# Side-chain swaps in a minibinder against a Rap-GAP domain

The target was the Rap-GAP domain of the *Dictyostelium discoideum* protein DDB_G0281809.

Target sequence: LNMLDSVSERVQIKIPIIYVKKGDSTEDDIYNNVTSNTTQDYQDFIASLGWLVPISTHTGFLGDLDKKNLTHGQFTPYYATHSREMVFFVSTMMPNSDIANNSSQEHKKKLINKTNVSVIWFNGSIEVYEKTLLETFPHAIQIVITPLENDLFRLKTLRKATHSNRMKTGPVNDEIIISKHILANVIRLSVVNSNQSLLNLSSGDGKTQHIYTNRKKLISDI

Starting binder sequence: MIVLTEDRRRRLARFLLRQNREFPGAFAPAADGAETPEQLVEYVVAFFEWLLENGEEFSPEQVRRQIEAYLRAADQ

Backbone model:
């Protein structure tokens, strides 16, 4: 009995994906966004995160997604390796609730706001996001993606002021510009590392290494 | 192992300098101040080599395509 419970060796990771339009200013604005009012670049990014699984019949990890009543929609992206399972909570793929009950999307908030790390797609500048929207969500770490010209994307890992800047969140430890070809791969790795860094802080792990420090070592060794 | 010709290194350096001017810190930590073109290229090469060594999902072909994306942007 206990041996069956210990057979699963895969790390299970919940990854919220939140779409923010230019001009959104409240959590309600943001959670009302649905796929039909998103950009093609965002939709391409979502498609690259993994493969769609039907929530009602999926046998792998789903976290708190509602299998019975499908309140979070019919499909969600899923990614797995031999060592990891990742399920994505894509707010834009979750149906909005009844308009007559108001525009608060509590079913999305309750699911998405429970995690420690989120991925934010923002169709504005990172500077605006950091100044005006960072405090909108409770996530300790927010990895923000903003589109640029020429199929390039600016990524920045934002940490709330109460968290150490010594956390290892690489490969996007602070900021980088990359193309769409590796965007999903970089995001998946960054979320894994960000979650691990938060676990290390809670365990009192004193071993913290800034990716800038690792870069200096690599450069000097050349 | 990422190997760049001298022509590709110069074009990459131009792109990185331009991007760092528009978005300070995007390719180098701000704490070090101004970076030389050679240092920016070395940083980008080291970053992608680190991804290849530490990222299960990364392939040399994906990294080559990423570098080509920078070079195409440099020509704009």
């Amino acid at each position: 009995l206990n041996m069956l419970d210990s057979v699963s060796e895969r790390v299970q990771i919940k990854i919220p994906i939140i779409y923010v339009k230019k001009g959104d200013s409240t959590e309600d604005d943001i959670y009302n966004n649905v796929t039909s009012n998103t950009t093609q670049d965002y939709q391409d990014f979502i498609a690259s995160l993994g493969w769609l699984v039907p929530i009602s019949t999926h046998t792998g990890f789903l976290g708190d997604l509602d299998k019975k009543n499908l309140t979070h929609g019919q499909f969600t992206p899923y990614y797995a390796t031999h060592s990891r399972e990742m399920v994505f909570f894509v707010s834009t793929m979750m149906p909005n609730s009844d308009i007559a009950n108001n525009s608060s999307q509590e079913h999305k908030k309750k699911l998405i706001n429970k995690t420690n790390v989120s991925v934010i797609w923002f169709n504005g500048s990172i500077e605006v996001y950091e100044k005006t929207l960072l405090e909108t969500f409770p996530h300790a770490i927010q990895i923000v993606i903003t589109p640029l010209e020429n199929d390039l994307f600016r990524l920045k890992t934002l940490r709330k002021a109460t968290h150490s800047n010594r956390m290892k969140t690489g490969p996007v430890n602070d900021e980088i510009i990359i193309s769409k070809h590796i965007l999903a791969n970089v995001i998946r790795l960054s979320v894994v590392n960000s979650n691990q860094s938060l676990l290390n802080l809670s365990s009192g792990d004193g071993k913290t290494q800034h990716i800038y420090t690792n870069r200096k070592k690599l450069i000097s060794d050349i | 192992m990422i190997v760049l010709t001298e022509d590709r290194r110069r074009r990459l350096a131009r792109f990185l300098l331009r991007q760092n001017r528009e978005f300070p810190g995007a390719f180098a930590p701000a704490a070090d101040g101004a970076e030389t073109p050679e240092q920016l290229v070395e940083y980008v090469v080291a970053f992608f080599e680190w991804l290849l060594e530490n990222g299960e999902e990364f392939s040399p072909e994906q990294v080559r395509r990423q570098i080509e994306a920078y070079l195409r942007a440099a020509d704009q």

All structures and all changes in binding were predicted by computation, and none was measured.

## The binder loops and the end of the second helix

The L4M/F23N variant was predicted to keep the affinity of the starting design, which remained the current lead. Binder position 4 made no steady contact with the target as either leucine or methionine. Phe23, in a binder loop, had lain against target Leu148, Arg154 and Ile177, whereas the smaller asparagine reached only Ile177. A new hydrogen bond from the backbone of binder Pro24 to target Arg154 may have offset the lost packing.

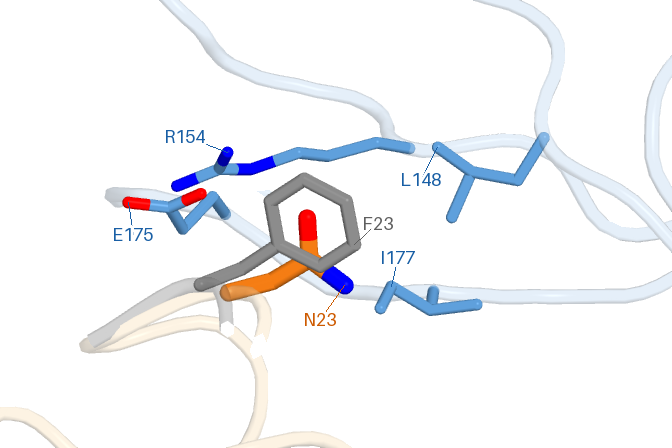
The F23N swap, with the old side chain in gray, the new one in orange, and target Leu148, Arg154, Glu175 and Ile177 in blue. The close-ups each come from a single predicted structure, whose polar contacts are dashed; a bond that most other predictions lack is treated as absent in the text.

With E57D engineered into it, the binder was predicted to be a tighter partner, and this variant became the current lead. The loop residue Glu57 had rested on target Tyr79, formed a salt bridge with Arg188 and bonded through its backbone to Asn185. Aspartate, one methylene shorter, kept the packing and backbone bond and added a hydrogen bond to Tyr79, although the salt bridge was absent from this model. Binder Glu56 also gained a hydrogen bond to target Thr81, as did binder Gln62 to target His181 and Asn185, suggesting that the swap helped neighboring residues settle.

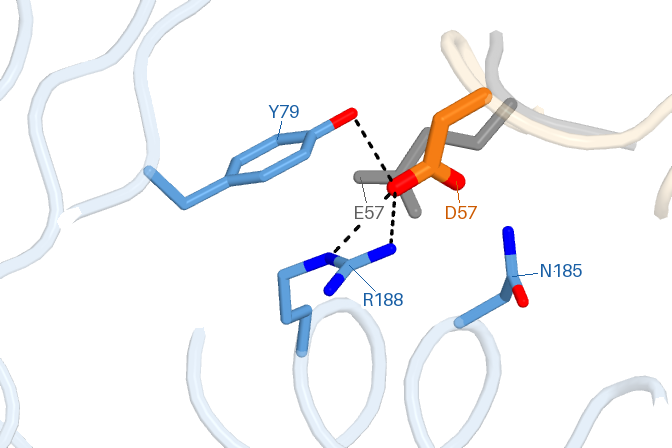
The E57D swap beside target Tyr79, Asn185 and Arg188.

For W50V/E56N, computed affinity was neither raised nor lowered relative to the current lead, and the pair was set aside. In the second helix, binder Trp50 had touched target Leu189, while valine met Ile219 and Ile222 instead. Binder Asn56 only grazed Leu189, giving up the glutamate's hydrogen bonds to target Thr81 and Ser83 and its salt bridge with Arg84. New nonpolar contacts, including binder Phe47 against target Ile219, may have compensated.

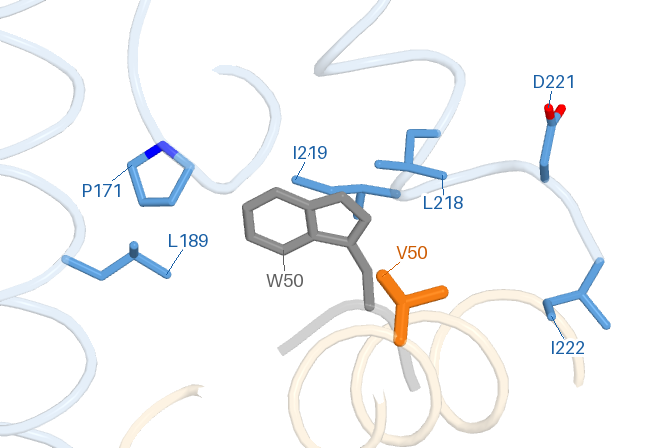
The W50V swap among target Pro171, Leu189, Ile219 and Ile222.

## The loop facing target Arg154

Variant F23Y was classed as affinity-preserving in the prediction and was not retained. Tyrosine covered the same target residues as phenylalanine, namely Leu148, Arg154 and Ile177. The binder shifted, bringing its Trp50 against target Tyr212, but the added hydroxyl offered no evident advantage.

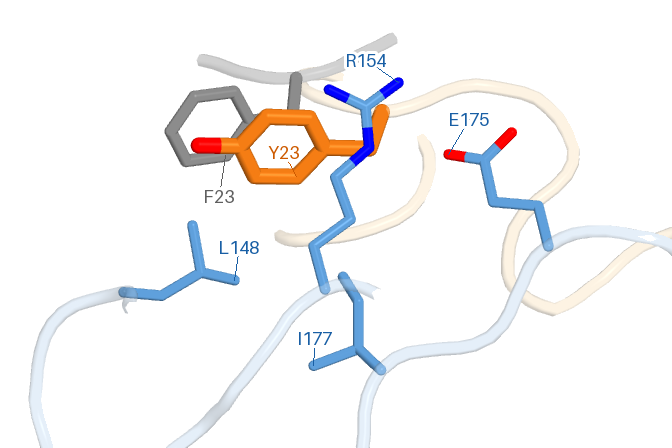
The F23Y swap with target Leu148, Arg154, Glu175 and Ile177.

The F23E variant lost a great deal of predicted affinity and was discarded. Binder Glu23 formed a salt bridge with target Arg154, but it lost the ring's contacts with Leu148 and Ile177 and lay near the like charge of target Glu127. The binder also moved, breaking the bond between its Glu56 and target Thr81. Since neutral asparagine had been tolerated here, the negative charge was a likelier cause than the missing ring.

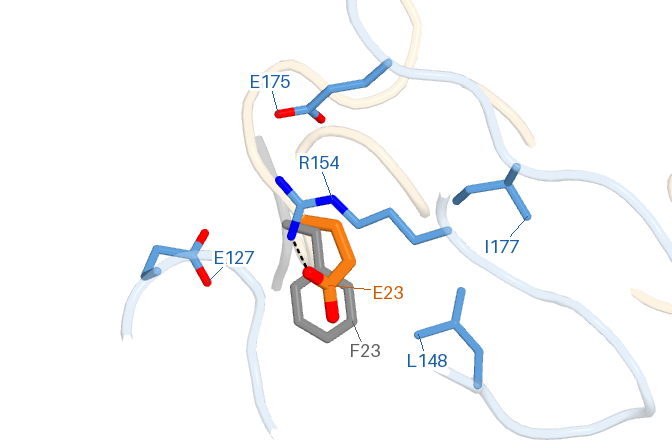
The F23E swap near target Glu127, Leu148, Arg154 and Ile177.

## The third helix and the loop before it

Introducing A13G/Q62L/Q66E gave the target a tighter modelled partner, and all three swaps passed into the current lead. Binder position 13, in the first helix, had no steady contact before or after. In the third helix, Leu62 exchanged the glutamine's hydrogen bonds to target His181 and Asn185 for packing against Ile182, a natural partner for an aliphatic side chain. Binder Glu66 kept the hydrogen bonds to the backbone and side chain of target Ser179 and the contact with Ile182, but no longer touched Ile178. The new hydrophobic pairing was a plausible source of the gain, although no variant isolated it.

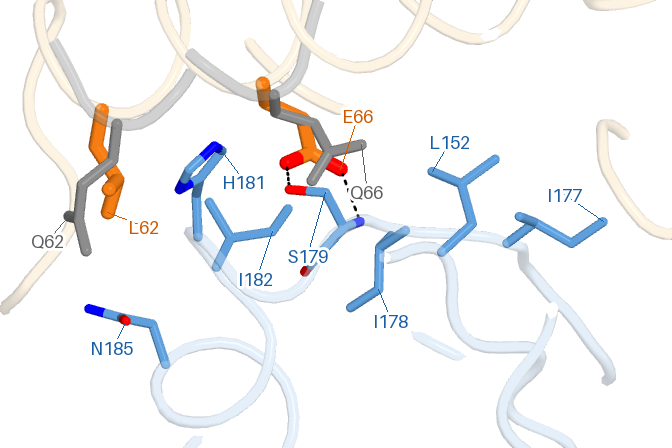
The Q66E and Q62L swaps opposite target Ile178, Ser179, His181, Ile182 and Asn185.

In the case of D57W, expected affinity neither rose nor fell, so the current lead kept aspartate. In that design, binder Asp57 hydrogen-bonded to target Tyr79 and Asn185 and formed a salt bridge with Arg188. Tryptophan kept the backbone bond to Asn185 and spread across target Arg84, Met86, Arg188, Leu189 and Val192. Broad packing by the indole apparently stood in for the compact polar network.

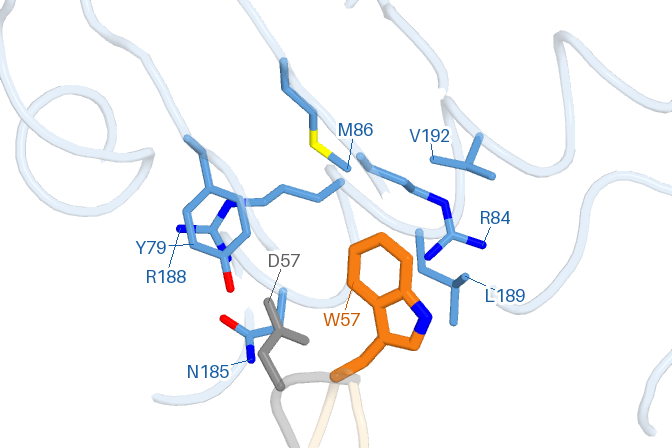
The D57W swap among target Tyr79, Arg84, Met86, Asn185, Arg188 and Leu189.

## Around target residues 175 to 182

Variant F27L/Q39F was predicted to be strongly affinity-lowering and was dropped. The binder loop residue Phe27 had covered target Ile176 and Ile177, whereas leucine left both and made only a backbone hydrogen bond to Arg215. In the second helix, Phe39 reached target Ile219 where glutamine had made no steady contact, yet binder Phe47 and Trp50 both lost their hold on target Pro171. Uncovering the two isoleucines was a reasonable explanation, but the effects of the swaps could not be separated.

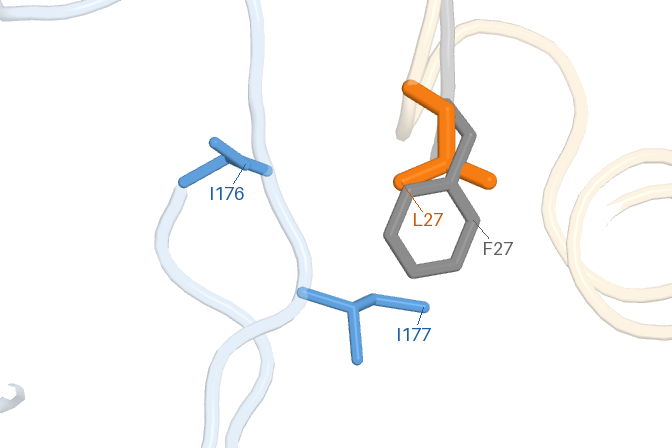
The F27L swap beside target Ile176 and Ile177.

The A46G/V63I variant gained slightly in predicted affinity and became the current lead. Binder Gly46, in the second helix, just brushed target Ile219, where alanine had lacked a steady contact in the preceding lead. Position 63, in the third helix, had none with either side chain. Binder Arg65 gained a hydrogen bond to target His181, but contacts at the swapped positions did not explain the small improvement.

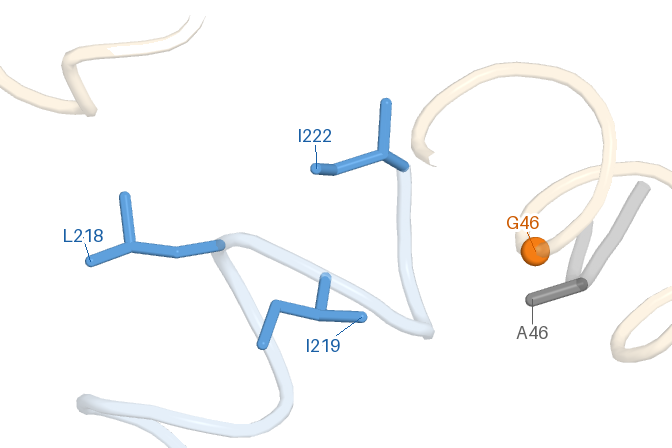
The A46G swap near target Leu218, Ile219 and Ile222.

When E66H was built in, the binder was computed to be an essentially unchanged partner, and glutamate stayed. Histidine reproduced the glutamate's hydrogen bonds to target Ser179 and its packing against Ser179 and Ile182, and also reached Ile178. This site seemed to need a hydrogen-bonding group more than a negative charge.

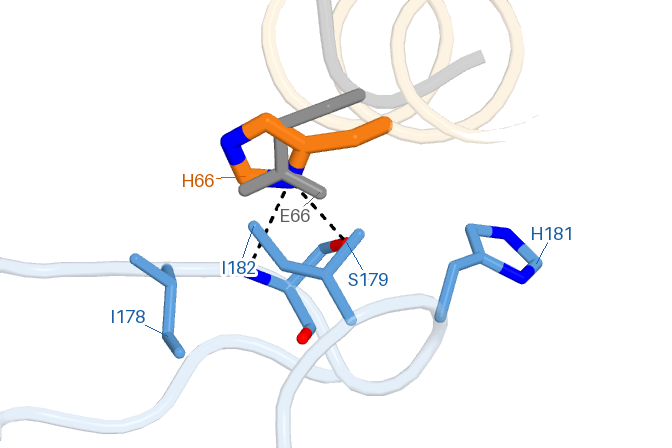
The E66H swap with target Ile178, Ser179, His181 and Ile182.

With Y70V, predicted affinity fell far below that of the current lead, and the swap was rejected. Binder Tyr70, in the third helix, had leaned on target Leu152 and hydrogen-bonded to the backbone of Ile177. Valine, short and without a hydroxyl, scarcely reached Leu152. The binder shifted, and its Phe23 and Ala26 both came away from target Ile177, suggesting that the tyrosine helped to position the wider interface.

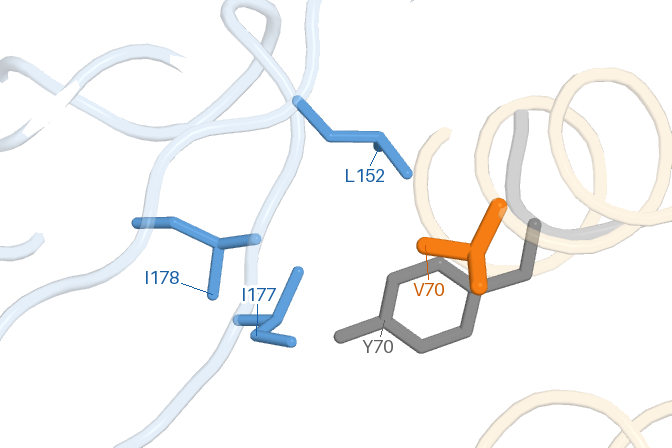
The Y70V swap beside target Leu152, Ile177 and Ile178.

Variant A26Y/G46M/E56S was rated strongly affinity-lowering by the prediction and was not carried forward. In the current lead, binder Ala26 sat against target Ile177, Gly46 lay at the edge of target Ile219, and Glu56 engaged target Thr81, Ser83 and Arg84. The variant could not be placed reliably on the target, so its contacts were unknown. Crowding by the two larger side chains was possible, but no single swap could be blamed.

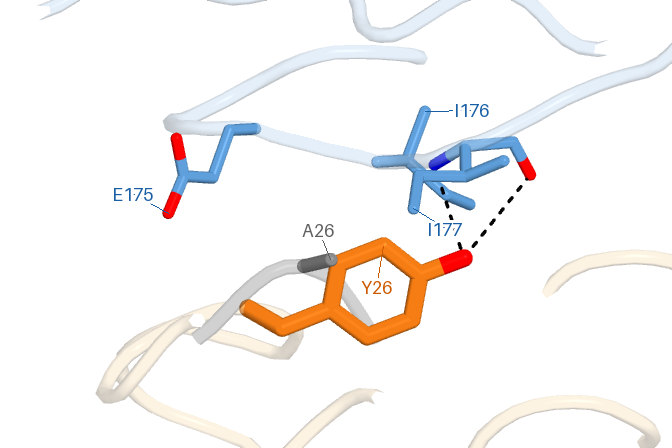
The A26Y swap with target Glu175, Ile176 and Ile177.

The R65Y variant kept its modelled affinity without displacing the current lead. Binder Arg65, in the third helix, had both touched and hydrogen-bonded to target His181, and tyrosine preserved only the packing. That bond appeared dispensable, although new contacts between binder Val3 and target Ser220, Asp221 and Ile222 may have masked a cost.

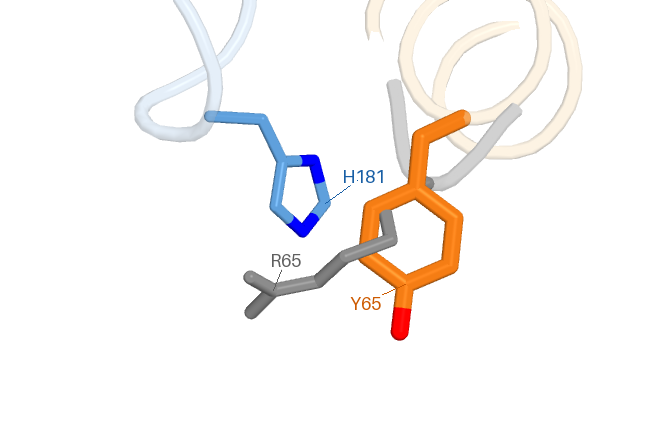
The R65Y swap next to target His181.

Restoring glutamine through E66Q left the binder an equivalent partner in the prediction, and the current lead retained Glu66. Glutamine made the same hydrogen bonds to target Ser179, kept the contact with Ile182 and added Ile178. Three polar side chains had thus performed alike here, which implied that Q66E had contributed little to the earlier gain from A13G/Q62L/Q66E.

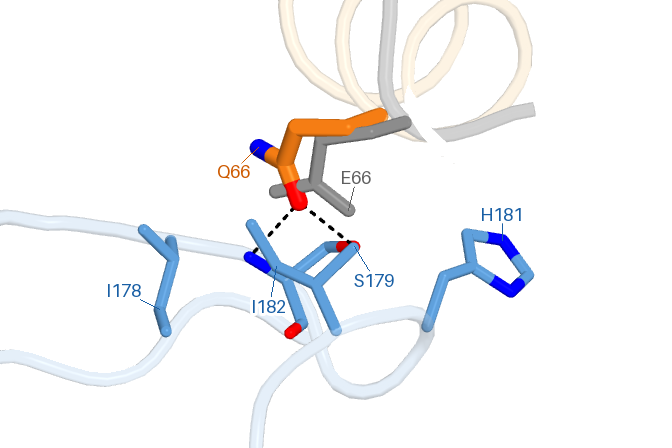
The E66Q swap opposite target Ile178, Ser179, His181 and Ile182.

## The target's C-terminal segment and the binder's third helix

For D32F, predicted affinity was level with that of the current lead, and the swap was not adopted. Binder Asp32, in a loop, had no steady partner, whereas phenylalanine lay against target Lys216, Ile219 and Ser220. Binder Tyr43 also met target Ile219. The added contacts did not account for the flat result, though packing on this stretch of target loop may simply have been worth little.

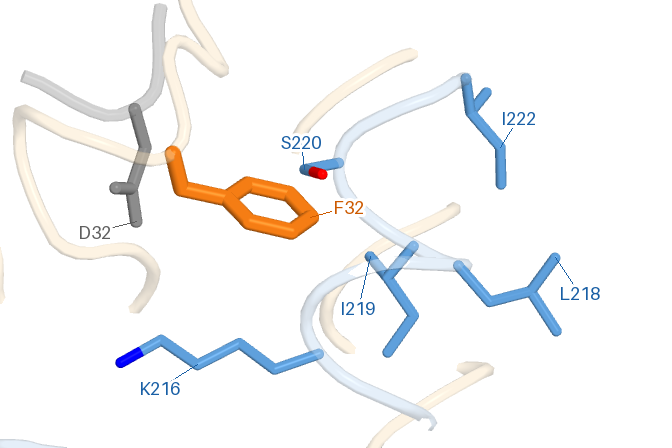
The D32F swap near target Lys216, Ile219 and Ser220.

Variant L62Y was computed to be severely affinity-lowering, so leucine was kept. Binder Leu62 had rested against target Ile182, while tyrosine lay on Asn185 instead and made a backbone hydrogen bond to His181. The binder changed position, separating its Phe15, Phe23 and Phe27 from target Leu152, Arg154 and Ile176, respectively. Because both glutamine and leucine had been accommodated, the aromatic ring was probably too bulky for this site.

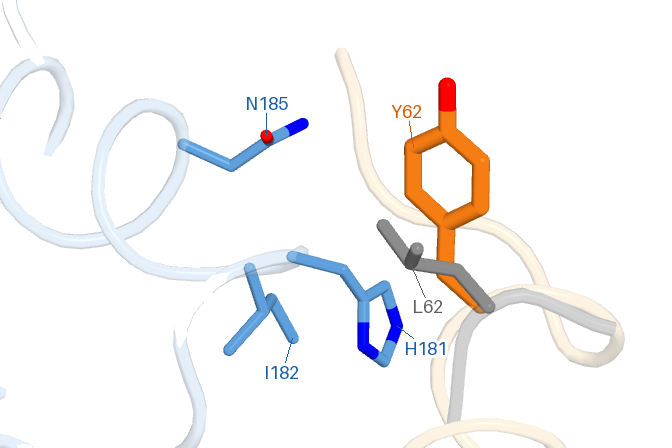
The L62Y swap beside target His181, Ile182 and Asn185.

The Y43W variant gained predicted affinity and took over as the current lead. Binder Tyr43, in the second helix, had made no steady contact in the preceding lead. Tryptophan packed against both target Ile176 and Tyr212 and formed a backbone hydrogen bond to Tyr212, while the backbone of binder Ala26 gained a bond to target Glu175. The larger indole presumably helped by spanning the gap between a hydrophobic strand residue and the target's C-terminal loop.

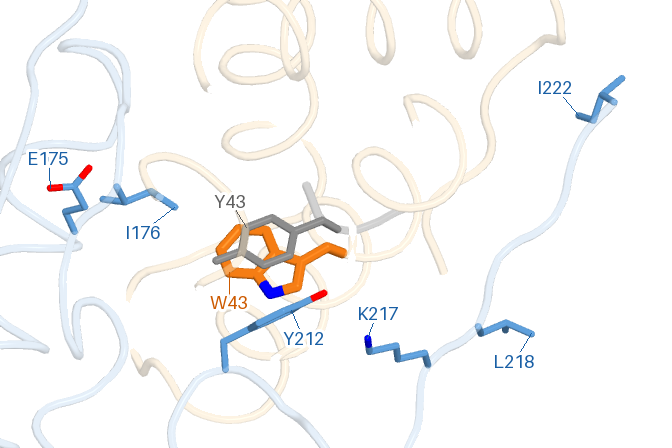
The Y43W swap among target Glu175, Ile176, Tyr212 and Lys217.

Once T5N/N54L/Y70I was introduced, the binder was expected to be a far looser partner, and the current lead stood. Binder position 5 had no steady contact in either form, and Leu54 lost only the asparagine's glancing touch on target Leu189. Binder Ile70 lost both the tyrosine's packing against target Leu152 and its bond to the Ile177 backbone. The binder shifted, pulling its Phe23 off target Ile177 and its Phe27 off Ile176. The resemblance to Y70V pointed to position 70, although the other swaps may have contributed.

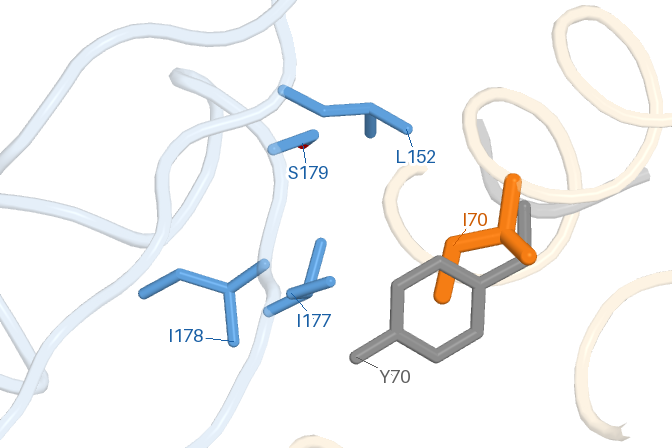
The Y70I swap with target Leu152, Ile177, Ile178 and Ser179.

## The interface as a whole

The best design carried A13G/Y43W/A46G/E57D/Q62L/V63I/Q66E. Its predicted binding was far better than that of the starting design, and its interface was modelled with confidence.

Final binder sequence: MIVLTEDRRRRLGRFLLRQNREFPGAFAPAADGAETPEQLVEWVVGFFEWLLENGEDFSPELIRREIEAYLRAADQ

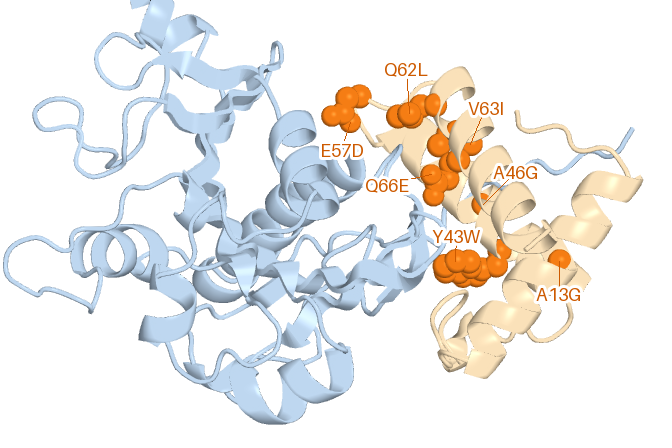
The whole final complex, with the target in pale blue, the binder in pale orange and the side chains that differ from the start as orange spheres.

The predictions favored a binder that surrounded target Ile176 and Ile177 with aromatic side chains. The clearest requirement was tyrosine at binder position 70, which reached both target Leu152 and the Ile177 backbone. Tryptophan was preferred at position 43, where it linked target Ile176 to Tyr212, and Phe27 seemed worth preserving, although it was changed only as part of a pair. Binder Phe47 and Trp50 extended this surface over target Pro171 and Tyr212, though Trp50 had been replaceable in an earlier two-swap variant.

Beyond that surface, the predictions favored leucine at binder position 62 against target Ile182, and a hydrogen-bonding side chain at position 66 for target Ser179, with glutamate, glutamine and histidine serving alike. At binder position 57, aspartate was preferred to glutamate, and tryptophan did about as well through packing. They disfavored a negative charge at binder position 23, a bulky ring at 62 and a branched aliphatic residue at 70, and, less certainly, the enlargement of positions 26 and 46 together.